Substitutions in an antibody Fv against a winged helix protein

The target was a bacterial winged helix DNA-binding domain-containing protein.

Target sequence: MFKELNPILHSQLRLAIMSILLTVEEAEFVYLKEKTQSTAGNLSVQLDKLSEAGYIEVEKSFVGKRPRTACRITAGGRKAMEEYVETLKEYLSGL

Starting antibody Fv, numbered sequentially along each chain: VH: QVQLLESGGGLVQPGGSLRLSCAASGFEFSYKPMSWVRQAPGKGLEWVSGIKGILDSTYYADSVKGRFTISRDNSKNTLYLQMNSLRAEDTAVYYCARARIEASTDEGYAYWGQGTLVTVSS VL: QSVLTQPPSASGTPGQRVTISCSGSSSNIGGYDVSWYQQLPGTAPKLLIYKNSNRASGVPDRFSGSKSGTSASLAISGLQSEDEADYYCSAYDSIIGFFVFGGGTKLTVL

Modelled complex:
């Protein structure tokens, strides 16, 4: 019997965002948009969902007059990704 | 404040084995891209091996494939290089290096250790 | 054995401009950013230039980088005696799956 994959993480774009955030110190919105090849609107919605789940922190600020949005993975997000990967391994080992 | 400290180098005979360690501090270590880069005496830098991502996916230069194994222990903030079947041409200073991505830029290898010498000689 | 090709040496006199070339392929420089490293004798390499043209912290503005096609160039203007060092280019390579280096260029200040 397979455990449920975390539905917050079981999304192509949200999984990509979290995978990137695991490997960097922090990432700006423009970097995430480029690396995920997403639209700004869709990316914003997905970042909100991840933030609401407590998996990322979003900091909005300015560099001069230019708005800056930066994201970091939380300890909760890191743990959720680890659990997602372990569950996925069970799915793949049963194939 | 980022520090990388290599250890485990020394003199070993051809065909022997050695394990290098790199103690890391000053950053969130888990899953970040890390590499071993070596430099033979009087020669240039050669990328040897790298590890990255949540699967700790491993990558090797052709010259070391099948003989060297990169790994890490995220709970100890330590990167390893297991070197087997050593040859004279593996004689080099081995550096631990961190590829850094911050904000909106890929910064390459911004952080390097001081290196540890491996000498393979009969 | 280097994936990226650099001239093995370069030279100049104090005050001159020197350039160091780096040649790659579509799997590396053609698709990815170039970084440059300075290595003084007996020391670890130091990041000099990243993202083709950005100077690392503390690097004088007489160092500059550029990229065109599958080639990159490091330029040093106002050459000084302390610039005598080995210089390496590096880029991600999509076939190897990690960053690779050029063979290095020994710069001599005459």
């Amino acid at each position: 019997m397979f455990k449920e994959l975390n539905p917050i993480l079981h999304s192509q774009l949200r999984l990509a965002i979290m995978s990137i955030l695991l490997t960097v110190e922090e990432a700006e919105f423009v970097y995430l948009k480029e690396k995920t090849q997403s639209t700004a609107g869709n990316l914003s919605v997905q970042l909100d969902k991840l933030s609401e789940a407590g998996y990322i922190e979003v900091e909005k600020s300015f560099v001069g007059k230019r708005p800056r949005t930066a994201c970091r993975i939380t300890a909760g997000g890191r743990k959720a990704m680890e659990e997602y990967v372990e569950t996925l391994k069970e799915y793949l080992s049963g194939l | 404040q980022v520090q990388l400290l290599e250890s485990g180098g020394g003199l070993v005979q051809p065909g022997g084995s050695l394990r290098l360690s790199c103690a890391a501090s000053g950053f969130e270590f888990s899953y970040k891209p890390m590499s071993w880069v070596r430099q033979a005496p009087g020669k240039g830098l050669e990328w040897v091996s790298g590890i990255k991502g949540i699967l700790d996916s491993t990558y090797y230069a052709d010259s070391v494939k099948g003989r060297f194994t990169i790994s890490r222990d995220n709970s100890k903030n330590t990167l390893y290089l297991q070197m087997n079947s050593l040859r004279a041409e593996d004689t080099a200073v081995y550096y631990c290096a961190r590829a850094r991505i911050e904000a909106s830029t890929d910064e390459g290898y911004a952080y390097w250790g001081q290196g540890t010498l491996v000498t393979v000689s009969s | 054995q280097s994936v990226l090709t650099q001239p093995p040496s370069a030279s100049g006199t104090p005050g001159q401009r020197v350039t160091i070339s780096c040649s790659g392929s579509s799997s590396n420089i053609g698709g990815y950013d170039v970084s440059w490293y300075q290595q003084l004798p007996g020391t670890a390499p130091k990041l000099l230039i990243y993202k083709n043209s950005n100077r690392a912290s503390g690097v004088p503005d007489r160092f500059s980088g550029s990229k065109s096609g599958t080639s990159a160039s490091l330029a040093i203007s106002g050459l000084q005696s302390e610039d005598e060092a080995d210089y390496y280019c590096s880029a991600y390579d999509s076939i190897i799956g990690f960053f690779v280096f050029g063979g290095g260029t020994k710069l001599t200040v005459l």

All structures and outcomes described here were predicted by a model, and none was measured in an experiment.

Mutant 1. Heavy-chain Ala103Val was predicted to weaken binding greatly. In the starting design, this CDR-H3 alanine rested against target Glu28, and their backbones shared a hydrogen bond. With valine, the model could not place the antibody reliably. Valine branches right beside the backbone, so it may have hindered the close approach that such a bond requires. The alanine was kept.

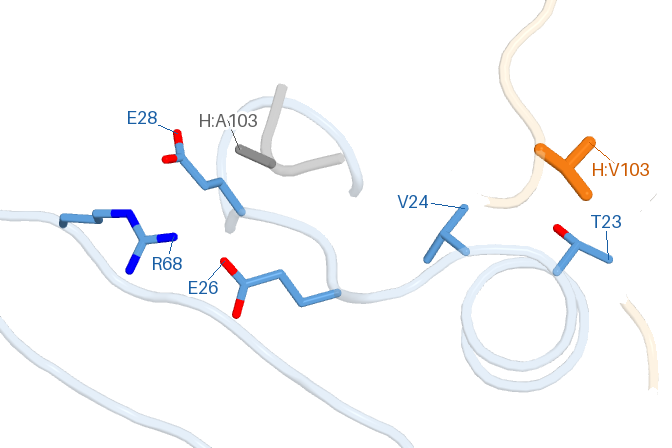
Heavy-chain Ala103Val is overlaid on the earlier pose, with the old side chain in gray, the new one in orange, and target Thr23, Val24, Glu26, Glu28 and Arg68 in blue. Throughout, dashed lines are the polar contacts of just the one model drawn; only those that persist from model to model count as bonds in the text.

Mutant 2. Light-chain Phe99Asn made the antibody more likely to bind, by the model. This CDR-L3 position exchanged an aromatic ring for a small polar amide, but neither residue held a steady contact with the target. Elsewhere, heavy-chain Tyr31 stopped touching target Arg78. The contacts did not explain the gain. The substitution was carried forward in the best design so far.

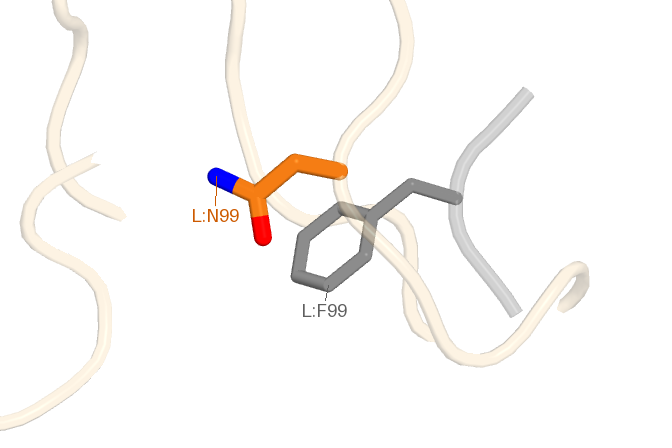
Light-chain Phe99Asn is shown with no target residue near enough to be drawn.

Mutant 3. Heavy-chain Ala103Asn was predicted to destabilize the complex severely. In the best design so far, the alanine only grazed target Glu26 and Ala27, and with asparagine no dependable binding arrangement emerged. Losing such light contact hardly accounted for the result. Possibly the loop, with the neighboring residues it then had, could not position the larger amide near hydrogen-bond partners. The substitution was dropped.

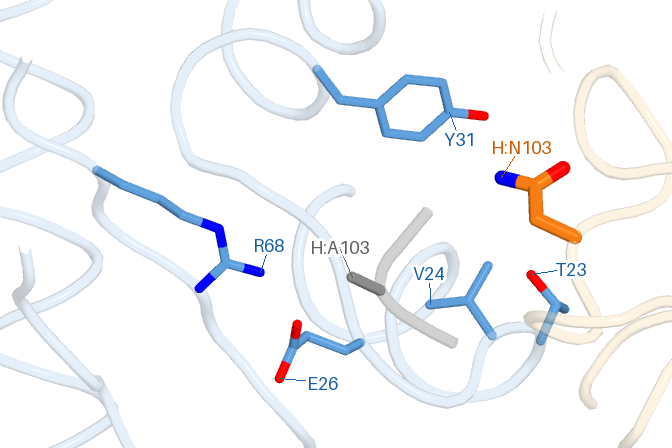
Heavy-chain Ala103Asn is overlaid on the earlier pose near target Thr23, Val24, Glu26, Tyr31 and Arg68.

Mutant 4. With heavy-chain Ile101Leu, the model rated the antibody far less likely to bind. The CDR-H3 isoleucine had lain against target Glu25, whereas the leucine mutant had no well-defined position on the target. These side chains match in size and are both hydrophobic, differing in where they branch. That suggested a problem of shape in the loop as it then stood, and isoleucine stayed.

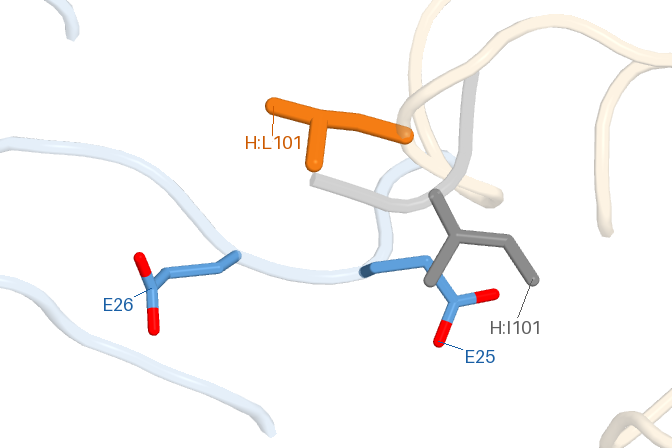
Heavy-chain Ile101Leu is overlaid on the earlier pose beside target Glu25 and Glu26.

Mutant 5. Heavy-chain Glu102Lys was predicted to strengthen binding. The glutamate had made no lasting target contact, but the lysine settled against target Glu26. Next door in CDR-H3, heavy-chain Ala103 gained a backbone-to-backbone hydrogen bond with target Glu26 and contact with target Ala27. This target loop is acidic, carrying Glu25, Glu26 and Glu28, so replacing a negative charge with a positive one probably eased repulsion and let the loops pair more closely. The substitution joined light-chain Phe99Asn in the best design so far.

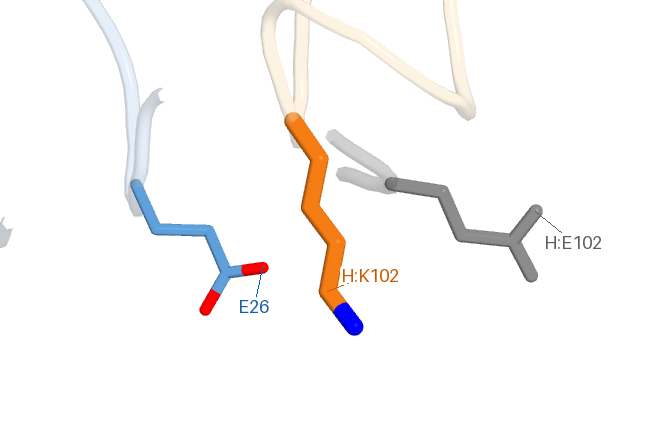
Heavy-chain Glu102Lys is shown beside target Glu26, with the previous antibody overlaid on the new pose.

Mutant 6. Heavy-chain Pro33Ser left the antibody less likely to bind, by the model. The CDR-H1 proline had sat against target Thr23, which serine only brushed. Heavy-chain Ser104 gained a hydrogen bond to the backbone of target Glu28, but this evidently did not compensate. Proline offers a nonpolar ring and restricts the backbone, and either property could have mattered. It was retained.

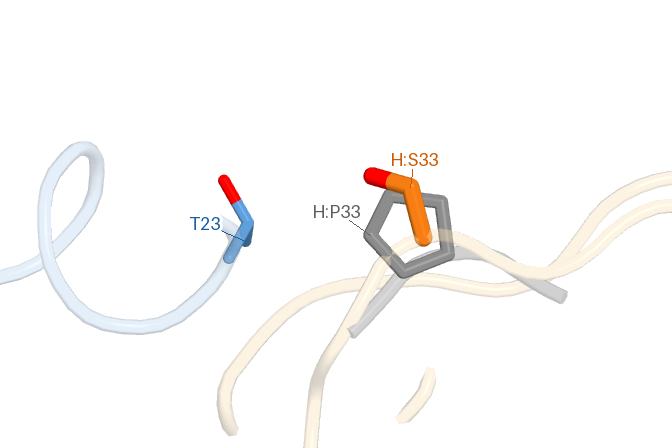
Heavy-chain Pro33Ser is shown next to target Thr23.

Mutant 7. Heavy-chain Ser104Asn left predicted binding about the same. Serine had contacted target Glu28, while asparagine made only a glancing contact with target Tyr31. The serine contact therefore seemed to contribute little at this CDR-H3 position. With no clear gain, the substitution was not carried forward.

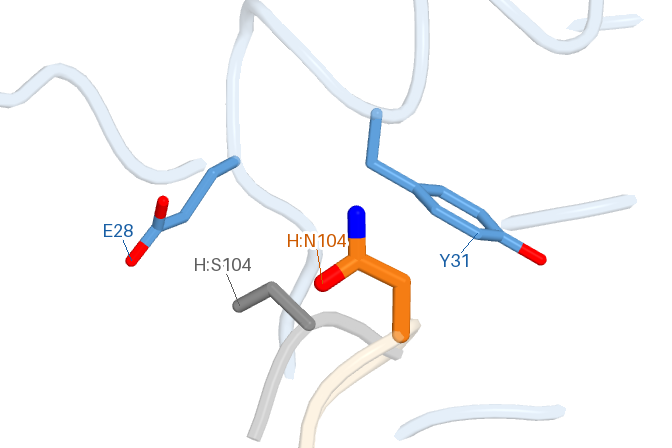
Heavy-chain Ser104Asn is shown with target Glu28 and Tyr31.

Mutant 8. Heavy-chain Arg100Ala was predicted neither to stabilize nor to destabilize the complex appreciably. The CDR-H3 arginine had leaned on target Val24 and hydrogen-bonded to target Tyr31, and alanine did neither. Heavy-chain Arg98 also lost its salt bridge to target Glu25, and heavy-chain Ala103 lost contact with target Val24 and Ala27, while heavy-chain Ser104 gained contact with target Tyr31. The contacts alone would have suggested a setback. Polar interactions can be worth little when water competes for the same groups, which may have applied here. Arginine remained.

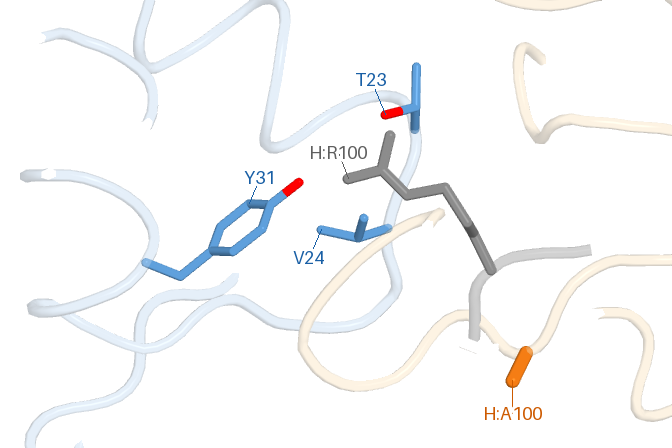
Heavy-chain Arg100Ala is shown with target Thr23, Val24 and Tyr31.

Mutant 9. With heavy-chain Arg100Phe, the antibody was about as likely to bind as before, by the model. Phenylalanine replaced none of the arginine's interactions with target Val24 and Tyr31, and heavy-chain Ile101 no longer packed against target Glu25. Since both a small residue and a bulky aromatic one were tolerated, the arginine appeared dispensable. The best design so far was unchanged.

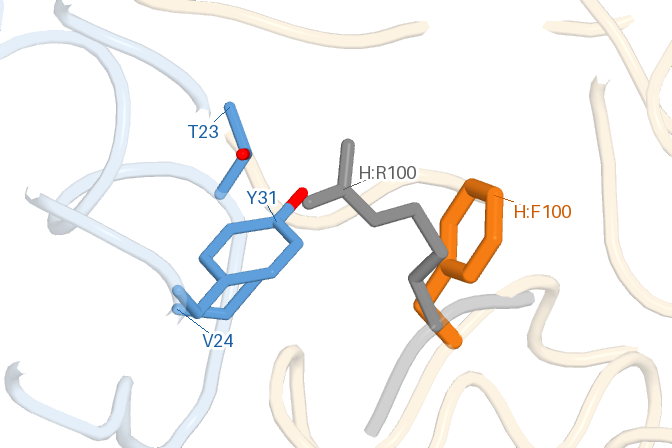
Heavy-chain Arg100Phe is shown with target Thr23, Val24 and Tyr31.

Mutant 10. Heavy-chain Lys32Arg + Leu55Tyr + Ile101Thr + Ser104Thr was predicted to weaken binding sharply. Lys32, in CDR-H1, had donated a hydrogen bond to the backbone of target Leu22 while lying along target Thr23 and Val24. Leu55, in CDR-H2, had skimmed target Val85 and Lys89. Heavy-chain Ile101 had held target Glu25 through packing and a backbone hydrogen bond, and heavy-chain Ser104 had met target Glu28. The mutant could not be placed with confidence and was discarded. Arginine's broader tip may have fitted the lysine site poorly, but no single substitution could be blamed.

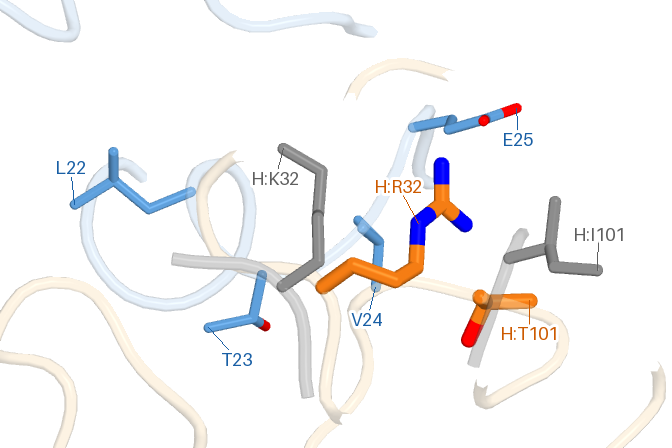
Heavy-chain Lys32Arg and Ile101Thr are overlaid on the earlier pose near target Leu22, Thr23, Val24 and Glu25.

Mutant 11. For heavy-chain Tyr31Leu + Pro33Phe + Arg98Pro + Arg100His, the model predicted strong destabilization of the complex. Heavy-chain Tyr31, in CDR-H1, had rested on target Leu22 and Glu82 and hydrogen-bonded to the latter, which a leucine side chain cannot do. Proline at heavy-chain position 98 removed the charge that paired with target Glu25 and may have distorted CDR-H3. Phenylalanine added bulk where heavy-chain Pro33 had met target Thr23, and histidine replaced the seemingly dispensable arginine facing target Val24 and Tyr31. No reliable complex emerged, the effects could not be separated, and the set was dropped.

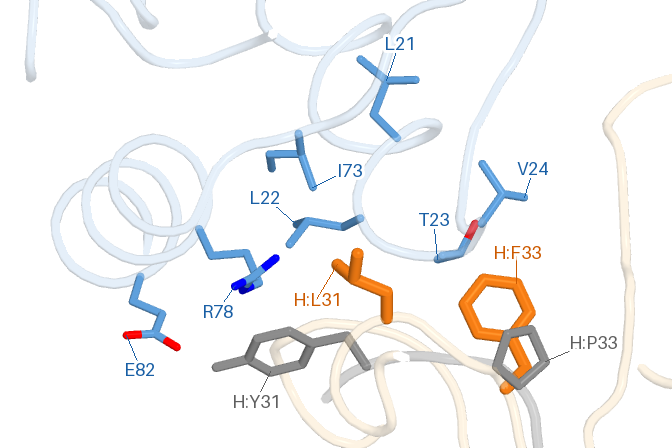
Heavy-chain Tyr31Leu and Pro33Phe are overlaid on the earlier pose among target residues including Leu22, Thr23, Arg78 and Glu82.

Mutant 12. Heavy-chain Ser30Thr + Gly53Asn + Arg100His + Ile101Thr was less likely to bind, by the model. Heavy-chain positions 30 and 53 lightly touched target Leu22 and Thr23, respectively, both before and after. Histidine lost the arginine's contacts with target Val24 and Tyr31. Heavy-chain Thr101 kept the backbone hydrogen bond to target Glu25 but lost isoleucine's packing there. Similar losses had been tolerated in mutant 9, so the contacts did not identify the cause. None of these substitutions was kept.

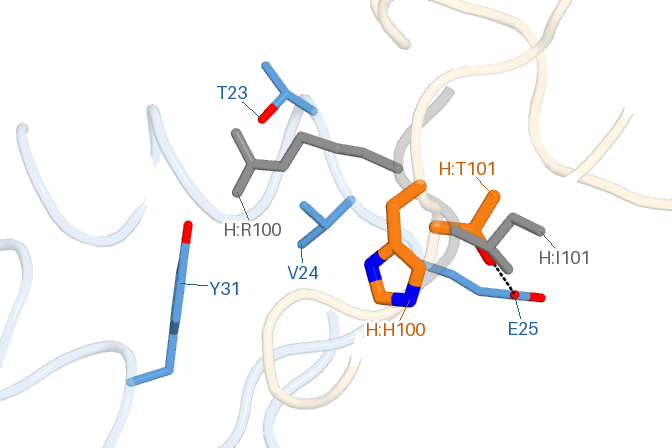
Heavy-chain Ile101Thr and Arg100His are shown with target Thr23, Val24, Glu25 and Tyr31.

Mutant 13. Heavy-chain Lys32Asn alone was predicted to weaken binding greatly. Lysine had reached past target Thr23 and Val24 to the backbone of target Leu22, and the asparagine mutant found no convincing placement. These target residues lie where a helix ends, and exposed backbone carbonyls at such sites suit a positive hydrogen-bond donor. Asparagine, shorter and neutral, probably lacked the necessary reach or charge. Lysine stayed.

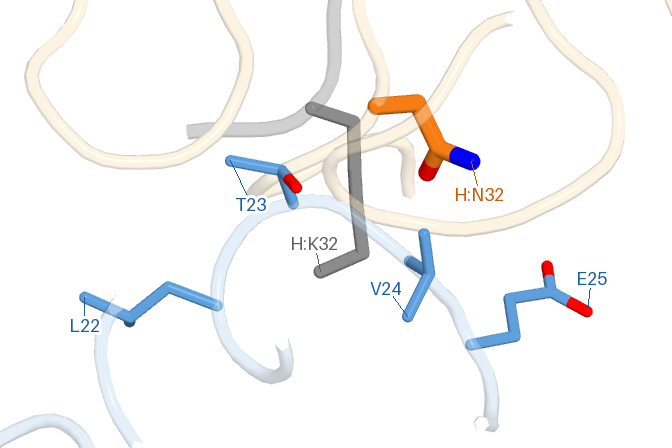
Heavy-chain Lys32Asn is overlaid on the earlier pose near target Leu22, Thr23, Val24 and Glu25.

Mutant 14. Heavy-chain Glu28Thr + Lys32Asp + Pro33Ala + Ile54Leu made the antibody far less likely to bind, by the model. Heavy-chain Glu28, in CDR-H1, had formed a salt bridge with target Arg78, which threonine cannot supply. Heavy-chain Ile54, in CDR-H2, had nestled among target Leu22, Met81, Glu82 and Val85, a largely hydrophobic helical patch. The set also removed the proline ring beside target Thr23 and put a negative charge in place of the lysine bonded to target Leu22. The mutant's placement was uncertain, and it was discarded. Given mutant 13, losing the lysine was a plausible cause, though the other substitutions may have contributed.

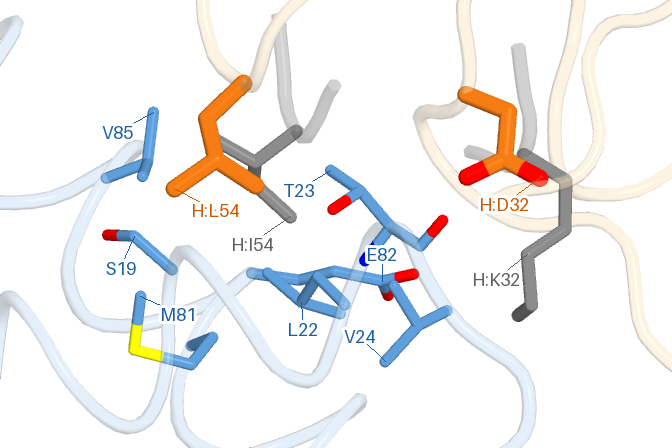
Heavy-chain Ile54Leu and Lys32Asp are shown among target residues including Leu22, Thr23, Met81, Glu82 and Val85.

Mutant 15. Heavy-chain Glu28Lys + Pro33Tyr + Leu55Lys + Glu107Pro was predicted to destabilize the complex severely. With no trustworthy arrangement for the mutant, only the old contacts offered clues. Lysine at heavy-chain position 28 could have repelled its former partner, target Arg78, and tyrosine could have crowded target Thr23. The other lysine replaced a leucine lying near target Val85 and the positive Lys89. Heavy-chain Glu107 had no steady target contact, although proline there might have reshaped CDR-H3. The cause remained unresolved, and the set was dropped.

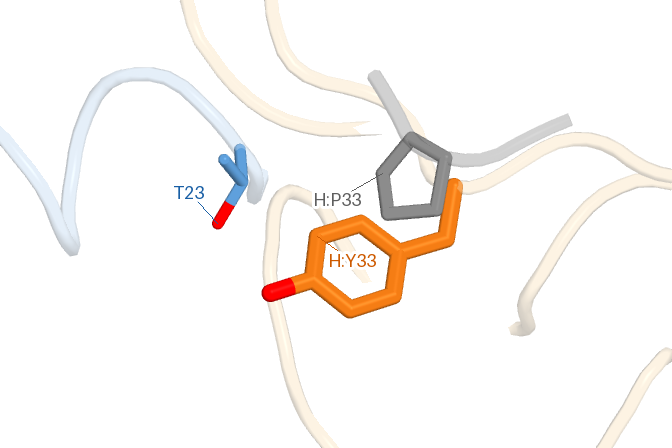
Heavy-chain Pro33Tyr is overlaid on the earlier pose beside target Thr23.

Mutant 16. Heavy-chain Ile101Leu + Ala103Asn + Ser104Ala + light-chain Ser53Asn was predicted to strengthen binding greatly. Heavy-chain Leu101 preserved the packing and backbone hydrogen bond with target Glu25 and also reached target Val24. Heavy-chain Asn103 kept the backbone bond to target Glu26 and the contact with target Tyr31. It traded alanine's contacts with target Val24 and Ala27 for packing against target Glu28 and a hydrogen bond to that residue's backbone. Heavy-chain position 104, now alanine, moved its contact from target Glu28 to Tyr31. Heavy-chain Thr105 gained contact with target Thr23, and heavy-chain Arg100 lost its hydrogen bond to target Tyr31. Light-chain position 53, in CDR-L2, made no steady target contact either way. Ile101Leu and Ala103Asn had each fared very poorly alone, but that was before Glu102Lys. They may have needed that lysine, each other, or the room left by Ser104Ala, and no mutant distinguished these explanations. The whole set was kept.

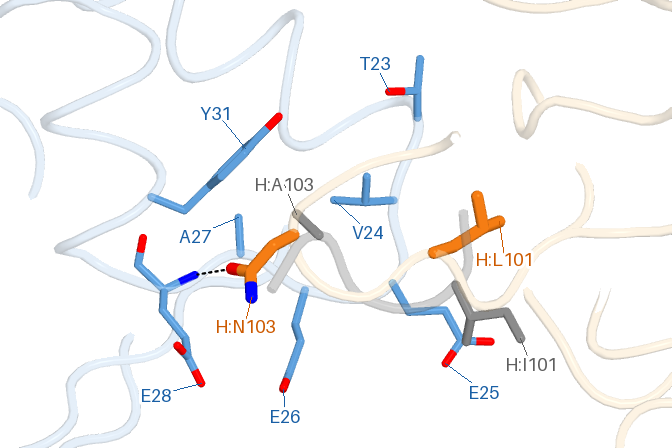
Heavy-chain Ala103Asn and Ile101Leu are shown with target Thr23 through Glu28 and Tyr31.

Mutant 16 was the best design overall, with a confidently modelled interface and much stronger predicted binding than the starting antibody. It carried heavy-chain Ile101Leu + Glu102Lys + Ala103Asn + Ser104Ala and light-chain Ser53Asn + Phe99Asn.

Final sequence: VH: QVQLLESGGGLVQPGGSLRLSCAASGFEFSYKPMSWVRQAPGKGLEWVSGIKGILDSTYYADSVKGRFTISRDNSKNTLYLQMNSLRAEDTAVYYCARARLKNATDEGYAYWGQGTLVTVSS VL: QSVLTQPPSASGTPGQRVTISCSGSSSNIGGYDVSWYQQLPGTAPKLLIYKNNNRASGVPDRFSGSKSGTSASLAISGLQSEDEADYYCSAYDSIIGFNVFGGGTKLTVL

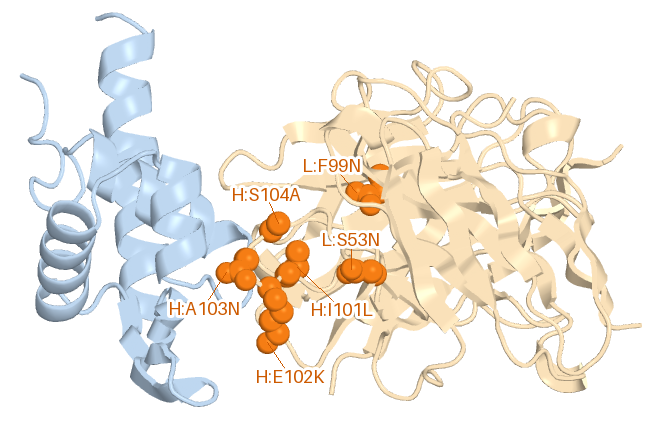
The whole final complex is shown with the target in pale blue, the antibody in pale orange, and the side chains that differ from the start as orange spheres.

Against this target, the predictions favored a heavy-chain interface. Along the acidic target loop, they favored a CDR-H3 that paired backbone to backbone with Glu25 and Glu26 and offered lysine instead of glutamate at heavy-chain position 102. Around that lysine, the best combination was a hydrophobic Leu101, a hydrogen-bonding Asn103 and a small Ala104. Heavy-chain Arg98 paired with target Glu25, though that salt bridge appeared dispensable, and heavy-chain position 100 tolerated quite different side chains. In the light chain, asparagine was favored over phenylalanine at position 99 without any steady target contact.

On the target helices, the favored designs kept a long, positive heavy-chain Lys32 at the backbone of target Leu22 and a compact heavy-chain Pro33 against target Thr23. They also kept the acidic heavy-chain Glu28 opposite target Arg78, the aromatic heavy-chain Tyr31 bonded to target Glu82, and the hydrophobic heavy-chain Ile54 on target Leu22, Met81 and Val85, although these three were never changed alone. The predictions argued against shortening and neutralizing heavy-chain Lys32, replacing Pro33, or placing valine at position 103, and against introducing Leu101 or Asn103 without the substitutions that accompanied them.